The target is protein farnesyltransferase/geranylgeranyltransferase type-1 subunit alpha (RAM2) from Saccharomyces cerevisiae.

Target sequence: MEEYDYSDVKPLPIETDLQDELCRIMYTEDYKRLMGLARALISLNELSPRALQLTAEIIDVAPAFYTIWNYRFNIVRHMMSESEDTVLYLNKELDWLDEVTLNNPKNYQIWSYRQSLLKLHPSPSFKRELPILKLMIDDDSKNYHVWSYRKWCCLFFSDFQHELAYASDLIETDIYNNSAWTHRMFYWVNAKDVISKVELADELQFIMDKIQLVPQNISPWTYLRGFQELFHDRLQWDSKVVDFATTFIGDVLSLPIGSPEDLPEIESSYALEFLAYHWGADPCTRDNAVKAYSLLAIKYDPIRKNLWHHKINNLN

Starting nanobody, numbered sequentially along the chain: EVQLVESGGGLVQAGGSLRLFCAASGRIFSIYAMAWLRQAPGKRREWVALITSGGSTDYADSVKDRFTISRDNAKNTVSLQMNSLKPEDTAIYFCARDLTYYYDSSGYEFDYWGQGTQVTVSS

Folding the sequences together gives this model.
């Protein structure tokens, strides 16, 4: 850690009418001095090694301040333009950012700053990003900001070659991980211009296998619905998915609608919801959709009964 | 900043043993794969051994069963135990941070290198 001389800098005091970005900060005398120096150097537009170090100290204790991140970016952009080795300079900044990330795993400004660094980088590498992404997903496999950054990387690098296998591995580890299911859809939407019939058939089989393992898991049912909506012109699976989903509800559609006590248990209320949605899209099957929504309202998902009644009312 | 410093080199007779160490700086050491490479006089640098962040290892055929790579994430060190040394093992040995551990690749990609440590095996 380098110590710099700031004796030529007069710290600017904290204003008594604080802005939102400052009003939630606990002020010690040391932190008031750091912020006072930062305000002074920002007003001078000083883009120097001491200013860079000052931003690191402030981020260490107050990582949520957008103004300090923006100032640091301006310093880095200036200093890299003067560097003999721009690639090395920005790689050192990315290493520093990895350390900040480990200390602040829920801070989303880190990922926005990281995008800015990669856009500035003359030779960015997806391989260089993977260790920190793996660590952060392993720590919290549902961290929205880390997943959003990984998706951004796939698009930025135009590189999806590992993403289907990665989503599959995470689903094998935790079949309920909706972030992994969502990332699998992201792959199919973005990775290929043309998806073969073999690939679509294999994907249907993957979805059905995962539903069969845990039929009352909402994630693969939502995924199946989304996959069918997105690719329905090319799928030709309507009877197959209907037959499959029906296996999880038994004979409930052939029974009279009575009191909840008279209706049997079913393996999946999500199967019933999927079928209702599927049948509601075609006037020829509308009566089946109405009955399925009615059964959801009465027994199989009564907490959301007002939603099901609304769905029935909207069928034309 | 990542810095890699090798140590433990020296002169040893054929059939002897030597242990190399690589000290790495920074808290993020544990999330990277690490490798040893070597360069004999007048020859190209060649890969010797790799250890992943999770502890899985791989070796060049020429050193397999004689060399053992290990790591201590608490101390930020990687070591290379070299047994049954041959004159052909004479080289400068380098520690490197390896980016290829996440991909099936015929090529290895390294972003940081140490200065190297000399190993000399006399006949």
């Amino acid at each position: 850690m380098e110590e710099y001389d700031y004796s030529d800098v007069k710290p600017l005091p904290i204003e008594t009418d604080l802005q939102d970005e400052l009003c939630r900060i606990m002020y010690t005398e040391d932190y008031k001095r750091l912020m006072g120096l930062a305000r002074a150097l920002i007003s001078l537009n000083e883009l120097s090694p001491r200013a860079l170090q000052l931003t690191a100290e402030i981020i260490d204790v107050a990582p949520a301040f957008y103004t300090i991140w923006n100032y640091r970016f301006n310093i880095v952009r200036h200093m890299m333009s003067e560097s003999e080795d721009t690639v090395l300079y920005l790689n050192k900044e990315l290493d520093w950012l990895d350390e900040v990330t480990l200390n602040n795993p829920k801070n989303y400004q880190i990922w926005s700053y990281r995008q800015s660094l990669l856009k500035l980088h003359p030779s960015p590498s997806f391989k260089r990003e993977l260790p920190i992404l793996k660590l952060m997903i392993d720590d919290d496999s549902k961290n929205y900001h880390v997943w959003s950054y990984r998706k951004w990387c796939c698009l930025f690098f135009s590189d999806f070659q590992h993403e289907l296998a990665y989503a599959s591995d995470l689903i094998e580890t935790d079949i309920y991980n909706n972030s992994a299911w969502t990332h699998r859809m992201f792959y199919w939407v973005n990775a290929k211009d043309v998806i073969s019939k073999v690939e679509l058939a294999d994907e249907l089989q993957f979805i059905m296998d995962k539903i069969q393992l845990v039929p009352q898991n909402i994630s693969p049912w939502t995924y199946l619905r989304g996959f069918q909506e997105l690719f329905h012109d090319r799928l030709q699976w309507d009877s197959k998915v209907v037959d499959f989903a029906t296996t999880f509800i038994g004979d409930v559609l052939s029974l009279p609608i009575g009191s909840p006590e008279d209706l049997p248990e079913i393996e999946s209320s999500y199967a019933l919801e999927f079928l209702a949605y599927h049948w509601g899209a075609d006037p020829c099957t509308r009566d089946n959709a109405v009955k399925a929504y009615s059964l959801l309202a009465i027994k199989y998902d009564p907490i959301r009964k007002n939603l099901w009644h609304h769905k029935i009312n909207n069928l034309n | 900043e990542v810095q890699l410093v090798e140590s433990g080199g020296g002169l040893v007779q054929a059939g002897g043993s030597l242990r190399l160490f690589c000290a790495a700086s920074g808290r993020i050491f544990s999330i990277y794969a690490m490798a040893w490479l070597r360069q004999a006089p007048g020859k190209r640098r060649e890969w010797v051994a790799l250890i992943t962040s999770g502890g899985s290892t791989d070796y060049a055929d020429s050193v397999k069963d004689r060399f053992t790579i290990s790591r201590d994430n608490a101390k930020n060190t990687v070591s290379l135990q070299m047994n049954s040394l041959k004159p052909e093992d004479t080289a400068i040995y380098f520690c490197a941070r390896d980016l290829t551990y996440y991909y099936d690749s015929s090529g290895y990609e390294f972003d940081y290198w140490g200065q190297g440590t000399q190993v000399t095996v006399s006949s």

All structures and binding outcomes here come from computation; none has been measured.

## Mutant 1: Y101T

Y101T in CDR3 leaves predicted binding as poor as before, so the starting nanobody remains the running best. Neither molecule is placed reliably on the target, which leaves no contacts to interpret.

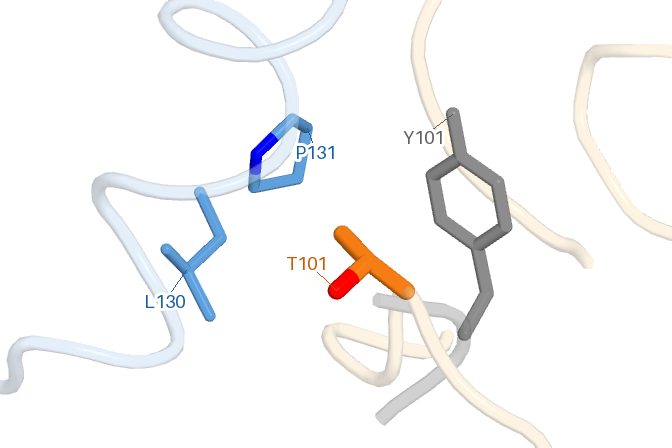
Y101T near target Leu130 and Pro131, with the old binder overlaid on the new pose, the old side chain gray, the new one orange and target residues blue. The close-ups each come from a single predicted structure, whose polar contacts are dashed; the text counts only contacts that most of the models share.

## Mutant 2: I28L, Y32W, Y101T

Combining Y101T with I28L and Y32W in CDR1 is predicted to strengthen binding greatly, and all three are kept. A credible pose appears: Leu28 lies against target Asp98, Glu99 and Leu102, Trp32 rests on Arg128 and Pro131, and Thr101 grazes Leu130. A broad indole suits a proline ring and an arginine's flat guanidinium, while leucine can cover nonpolar patches on a helix. The CDR1 pair probably matters, although neither substitution is isolated.

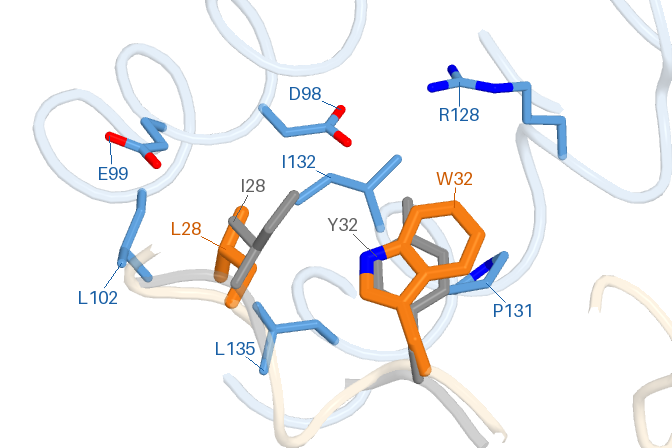
I28L and Y32W with target Asp98, Glu99, Leu102, Arg128 and Pro131.

## Mutant 3: W32F, D58Y

With W32F in CDR1 and D58Y in CDR2, predicted binding is far weaker, and both are dropped. The smaller ring keeps target Pro131 but loses Arg128. Binder Asp111 also loses its salt bridge to Arg128, and Leu28 leaves target Leu102, despite some new packing nearby. Position 58 has no lasting contact either way. Disruption around Arg128 may explain the loss, but neither substitution can be blamed alone.

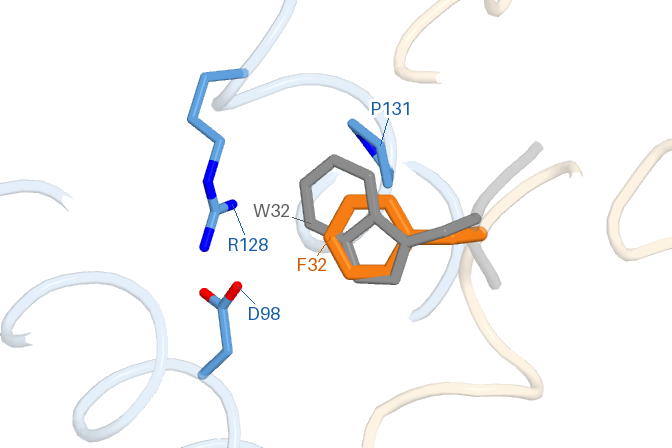
W32F with target Asp98, Arg128 and Pro131.

## Mutant 4: S106Y

S106Y in CDR3 leaves predicted binding essentially unchanged and is not kept. Serine brushes target Lys127, whereas tyrosine brushes Gln161. Elsewhere, backbone hydrogen bonds form to target Glu99 and Gln161 while packing on Leu102 is lost. The position seems too peripheral to use a large ring.

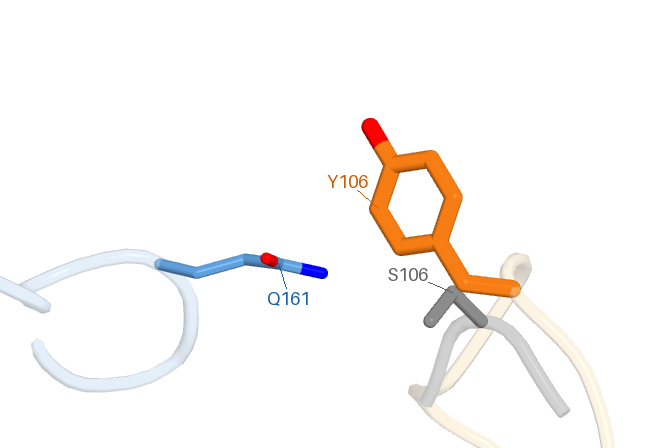
S106Y with target Gln161.

## Mutant 5: A35S, S105A

The calculation slightly favors A35S in CDR1 with S105A in CDR3, making this the running best. One site gains a hydroxyl and the other loses one, but neither engages the target steadily before or after. The contacts do not explain the small gain.

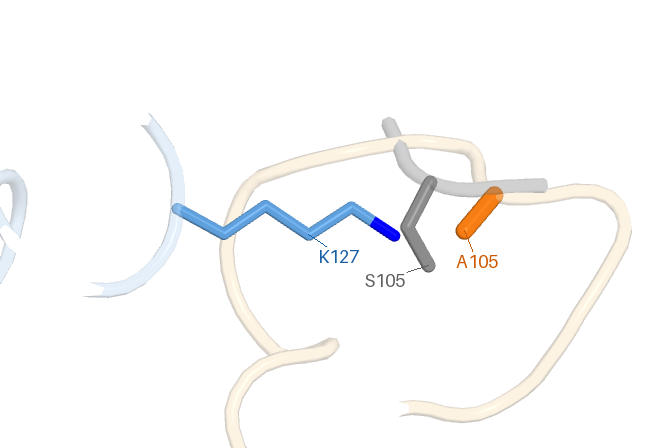
S105A with target Lys127.

## Mutant 6: D104S

Predicted binding is about the same with D104S in CDR3, so Asp104 stays. Aspartate skims target His162, and serine skims both His162 and Lys127. New hydrogen bonds elsewhere accompany lost packing between Leu28 and target Glu99. In this background, the charge at 104 appears dispensable.

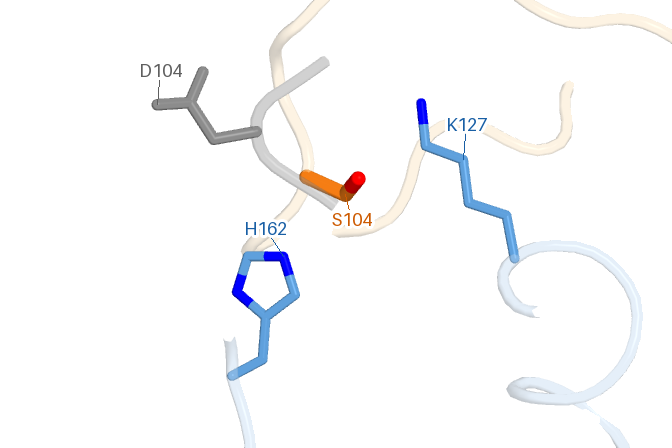
D104S with target Lys127 and His162.

## Mutant 7: S30K, Y102P

S30K in CDR1 with Y102P in CDR3 is predicted to weaken binding, and the running best stands. Neither site holds the target in either form. Leu28 loses target Glu99, while binder Asp104 and Tyr112 gain contacts with His162 and Asn91, respectively. Proline might reshape the loop, but the contacts offer no clear cause.

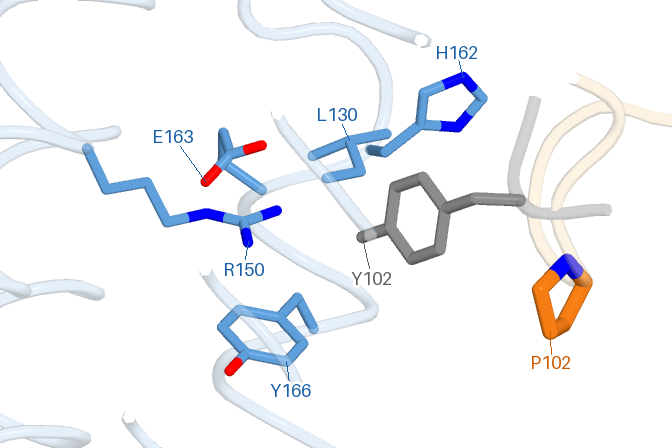
Y102P with target Leu130, Arg150, His162, Glu163 and Tyr166.

## Mutant 8: R27F, G54E, Y102P

R27F in CDR1, G54E in CDR2 and Y102P together give stronger predicted binding and are carried forward. Arg27 lay along target Glu99 and Leu102, whereas Phe27 sits against Asp95. Glu54 forms a salt bridge to target Lys134, where glycine had no contact, and Pro102 stays unengaged. Either the aromatic packing or the new charge pair could help, but their effects cannot be separated.

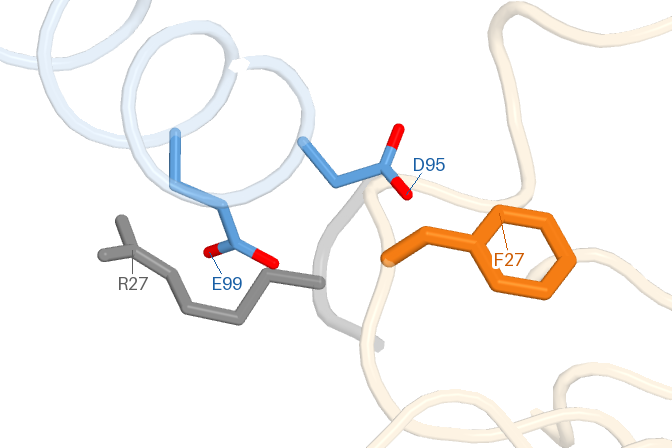
R27F with target Asp95 and Glu99, the old binder overlaid on the new pose.

## Mutant 9: W32E, T101Q, Y103W, E109Y

The calculation strongly disfavors W32E in CDR1 combined with T101Q, Y103W and E109Y in CDR3, and none is kept. No reliable pose survives. In the running best, Trp32 covers target Arg128 and Pro131, Thr101 meets Leu130, and Glu109 pairs with Lys127. Tyr103 lies against target His162 and Ala165 and hydrogen-bonds to Asp169. Removing the ring at 32, the hydroxyl at 103 and the charge at 109 plausibly undoes several anchors at once.

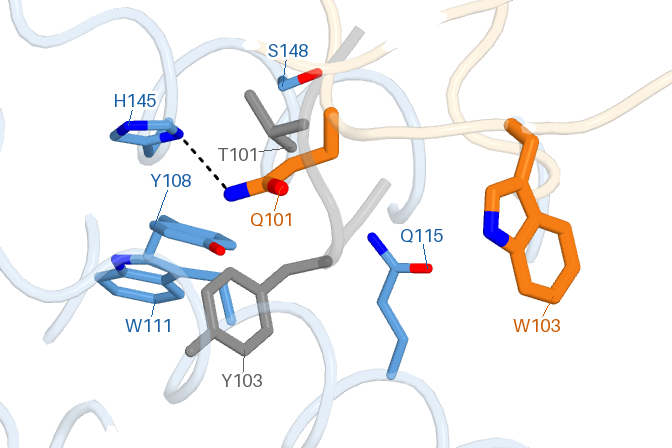
T101Q and Y103W with target Tyr108, Trp111, Gln115, His145 and Ser148, the old binder overlaid on the new pose.

## Mutant 10: I31V, T101W

Predicted binding is much weaker with I31V in CDR1 and T101W in CDR3, so both are discarded. Valine retains target Pro131 and Leu135 but loses isoleucine's contact with Ile132. Trp101 spreads beyond target Leu130 to Lys127 and His162, while binder Phe27 and Tyr112 lose Asp95, and Asp104 loses Lys127. The shorter chain may leave a gap, or the bulky indole may displace the nanobody.

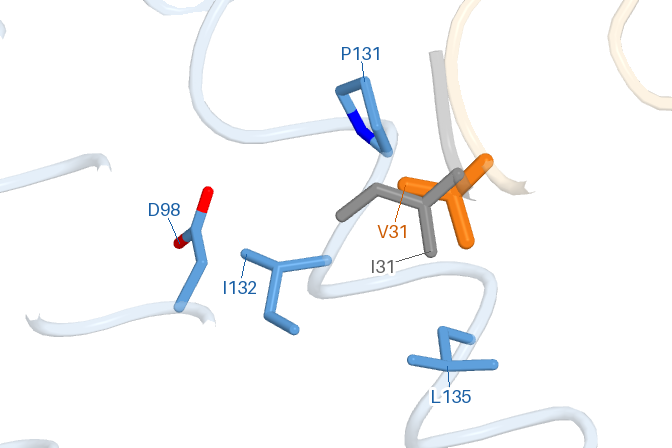
I31V with target Asp98, Pro131, Ile132 and Leu135.

## Mutant 11: S30K, T52R, D58Y, S106L, Y108T

S30K in CDR1, T52R and D58Y in CDR2, and S106L and Y108T in CDR3 are together predicted to strengthen binding, giving a new running best. Only Lys30 gains a steady contact, against target Leu102, which suits lysine's long aliphatic stem. The other sites have none before or after. Binder Asp104 trades packing on target Lys127 for a hydrogen bond to His162, Tyr112 leaves Asp95, and Glu54 loses its salt bridge, suggesting that bridge is dispensable. Both S30K and D58Y appeared in disfavored mutants, so neither can simply be credited here.

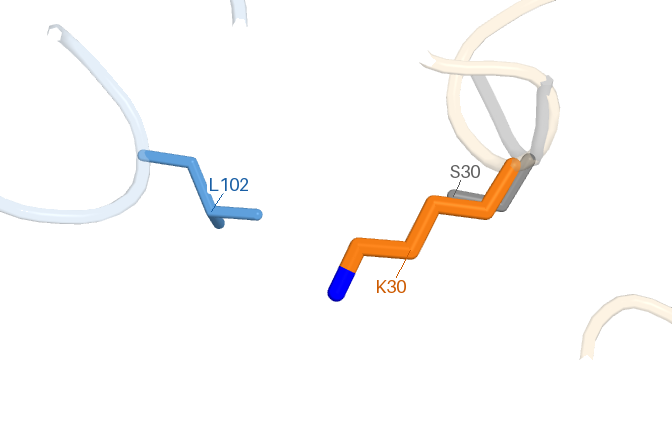
S30K with target Leu102.

## Mutant 12: A105E, T108V

A105E and T108V in CDR3 make little difference to predicted binding and are not adopted. Neither position settles against the target, so the added charge and lost hydroxyl have no evident partner there. Binder Leu99 and Asp104 gain packing on target Lys127 and His162, respectively, without apparent benefit.

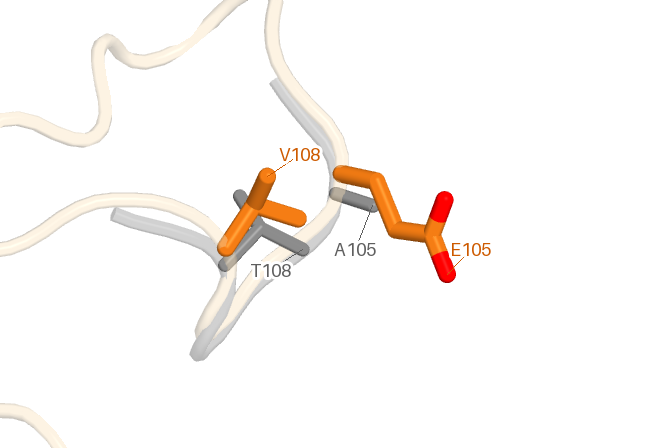
A105E and T108V, with no target residue close enough to draw.

## Mutant 13: A33S

The calculation is indifferent to A33S in CDR1, and Ala33 stays. Although next to Trp32, neither alanine nor serine maintains contact with the target. Binder Asp111 gains packing against target Arg128, to no clear effect.

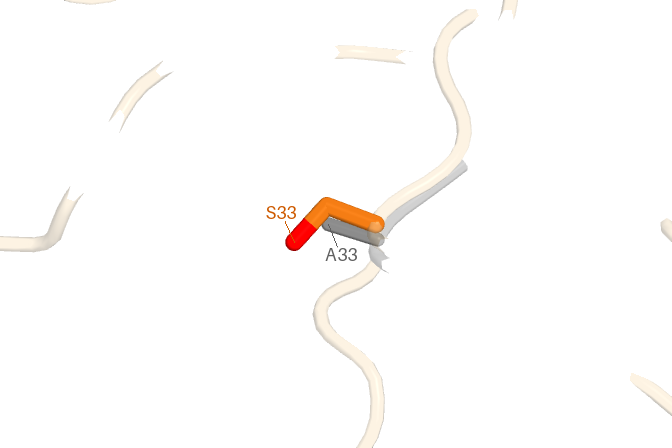
A33S, with no target residue near enough to show.

## Mutant 14: S35A, A105E

Reverting CDR1 position 35 with S35A while adding A105E leaves predicted binding about level, and neither is kept. Both sites remain out of steady contact. Binder Glu1 gains a salt bridge to target Lys92 and Leu99 meets Lys127, a reminder that extra contacts need not improve a design.

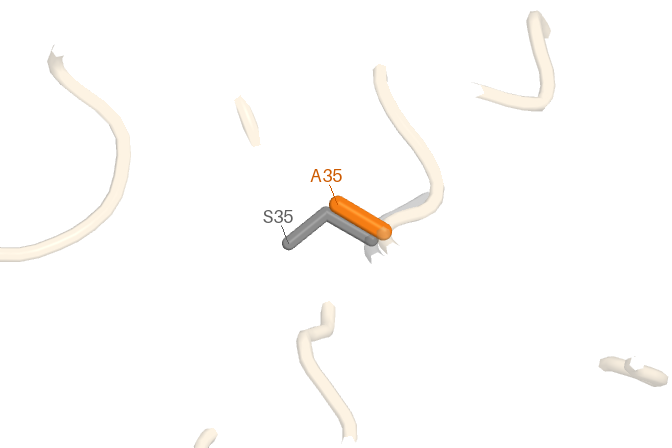
S35A, with no target residue within drawing range.

## Mutant 15: W32F, A105E

W32F with A105E has little effect on predicted binding, so the running best stands. Phe32 keeps tryptophan's contacts with both target Arg128 and Pro131, and Glu105 finds no steady partner. Unlike mutant 3, this suggests that the smaller ring can suffice where it still reaches Arg128.

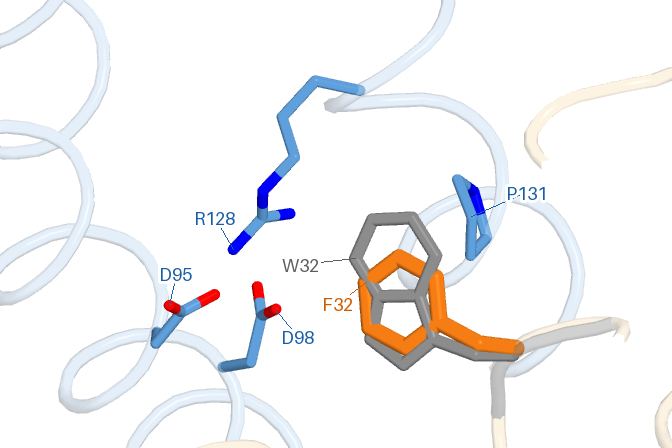
W32F with target Asp95, Asp98, Arg128 and Pro131.

## Mutant 16: S35N, A105E

Predicted binding is probably weaker with S35N and A105E, and they are not retained. Neither site engages the target before or after, and the packing gained elsewhere does not explain a loss. Since A105E accompanied several neutral outcomes, the larger asparagine may fit less well within the nanobody, though this is tentative.

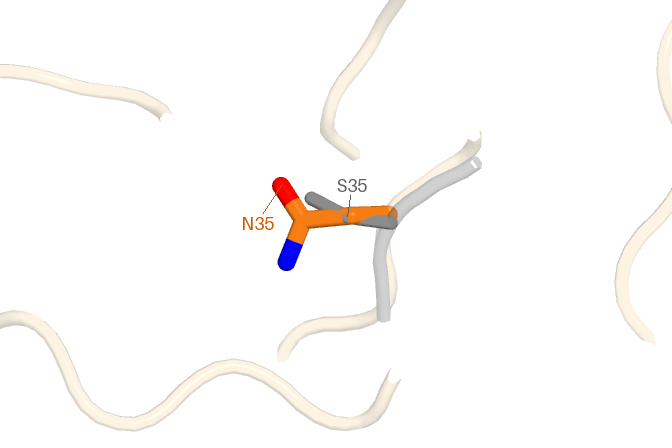
S35N, with no target residue close enough to appear.

## The overall best design

Mutant 11 is the overall best, with a confidently modelled interface and far stronger predicted binding than the start. It carries R27F, I28L, S30K, Y32W, A35S, T52R, G54E, D58Y, Y101T, Y102P, S105A, S106L and Y108T.

Final sequence: EVQLVESGGGLVQAGGSLRLFCAASGFLFKIWAMSWLRQAPGKRREWVALIRSEGSTYYADSVKDRFTISRDNAKNTVSLQMNSLKPEDTAIYFCARDLTTPYDALGTEFDYWGQGTQVTVSS

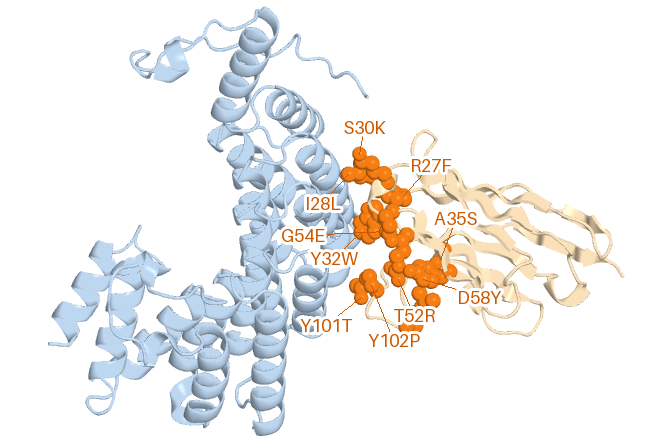
The final complex, with the target pale blue, the binder pale orange and side chains that differ from the start as orange spheres.

## What this target wants

The predictions favor a CDR1 that lays nonpolar surface across the target's helices. Phe27 meets target Asp95, Leu28 covers Asp98, Glu99 and Leu102, and Lys30 also leans on Leu102. Ile31 fits against target Asp98, Pro131, Ile132 and Leu135, while an aromatic ring at 32 spans Arg128 and Pro131.

In CDR3, the favored design supplies complementary charges: Asp104 and Glu109 for target Lys127, Asp111 for Arg128, and Arg97 for Asp95, although Arg97 also sits near the like-charged Arg128. Leu99 rests on that target arginine. Tyr103 lies across target His162, Ala165, Tyr166 and Asp169, hydrogen-bonding to the last. Most of these roles are inferred from modelled contacts rather than isolated substitutions.

The predictions disfavor combinations that strip the ring from 32 while replacing Tyr103 and Glu109, loosen the hold on target Arg128, or shorten Ile31 while enlarging Thr101. Substitutions at the peripheral positions 33, 105, 106 and 108 offer little predicted gain without changes elsewhere.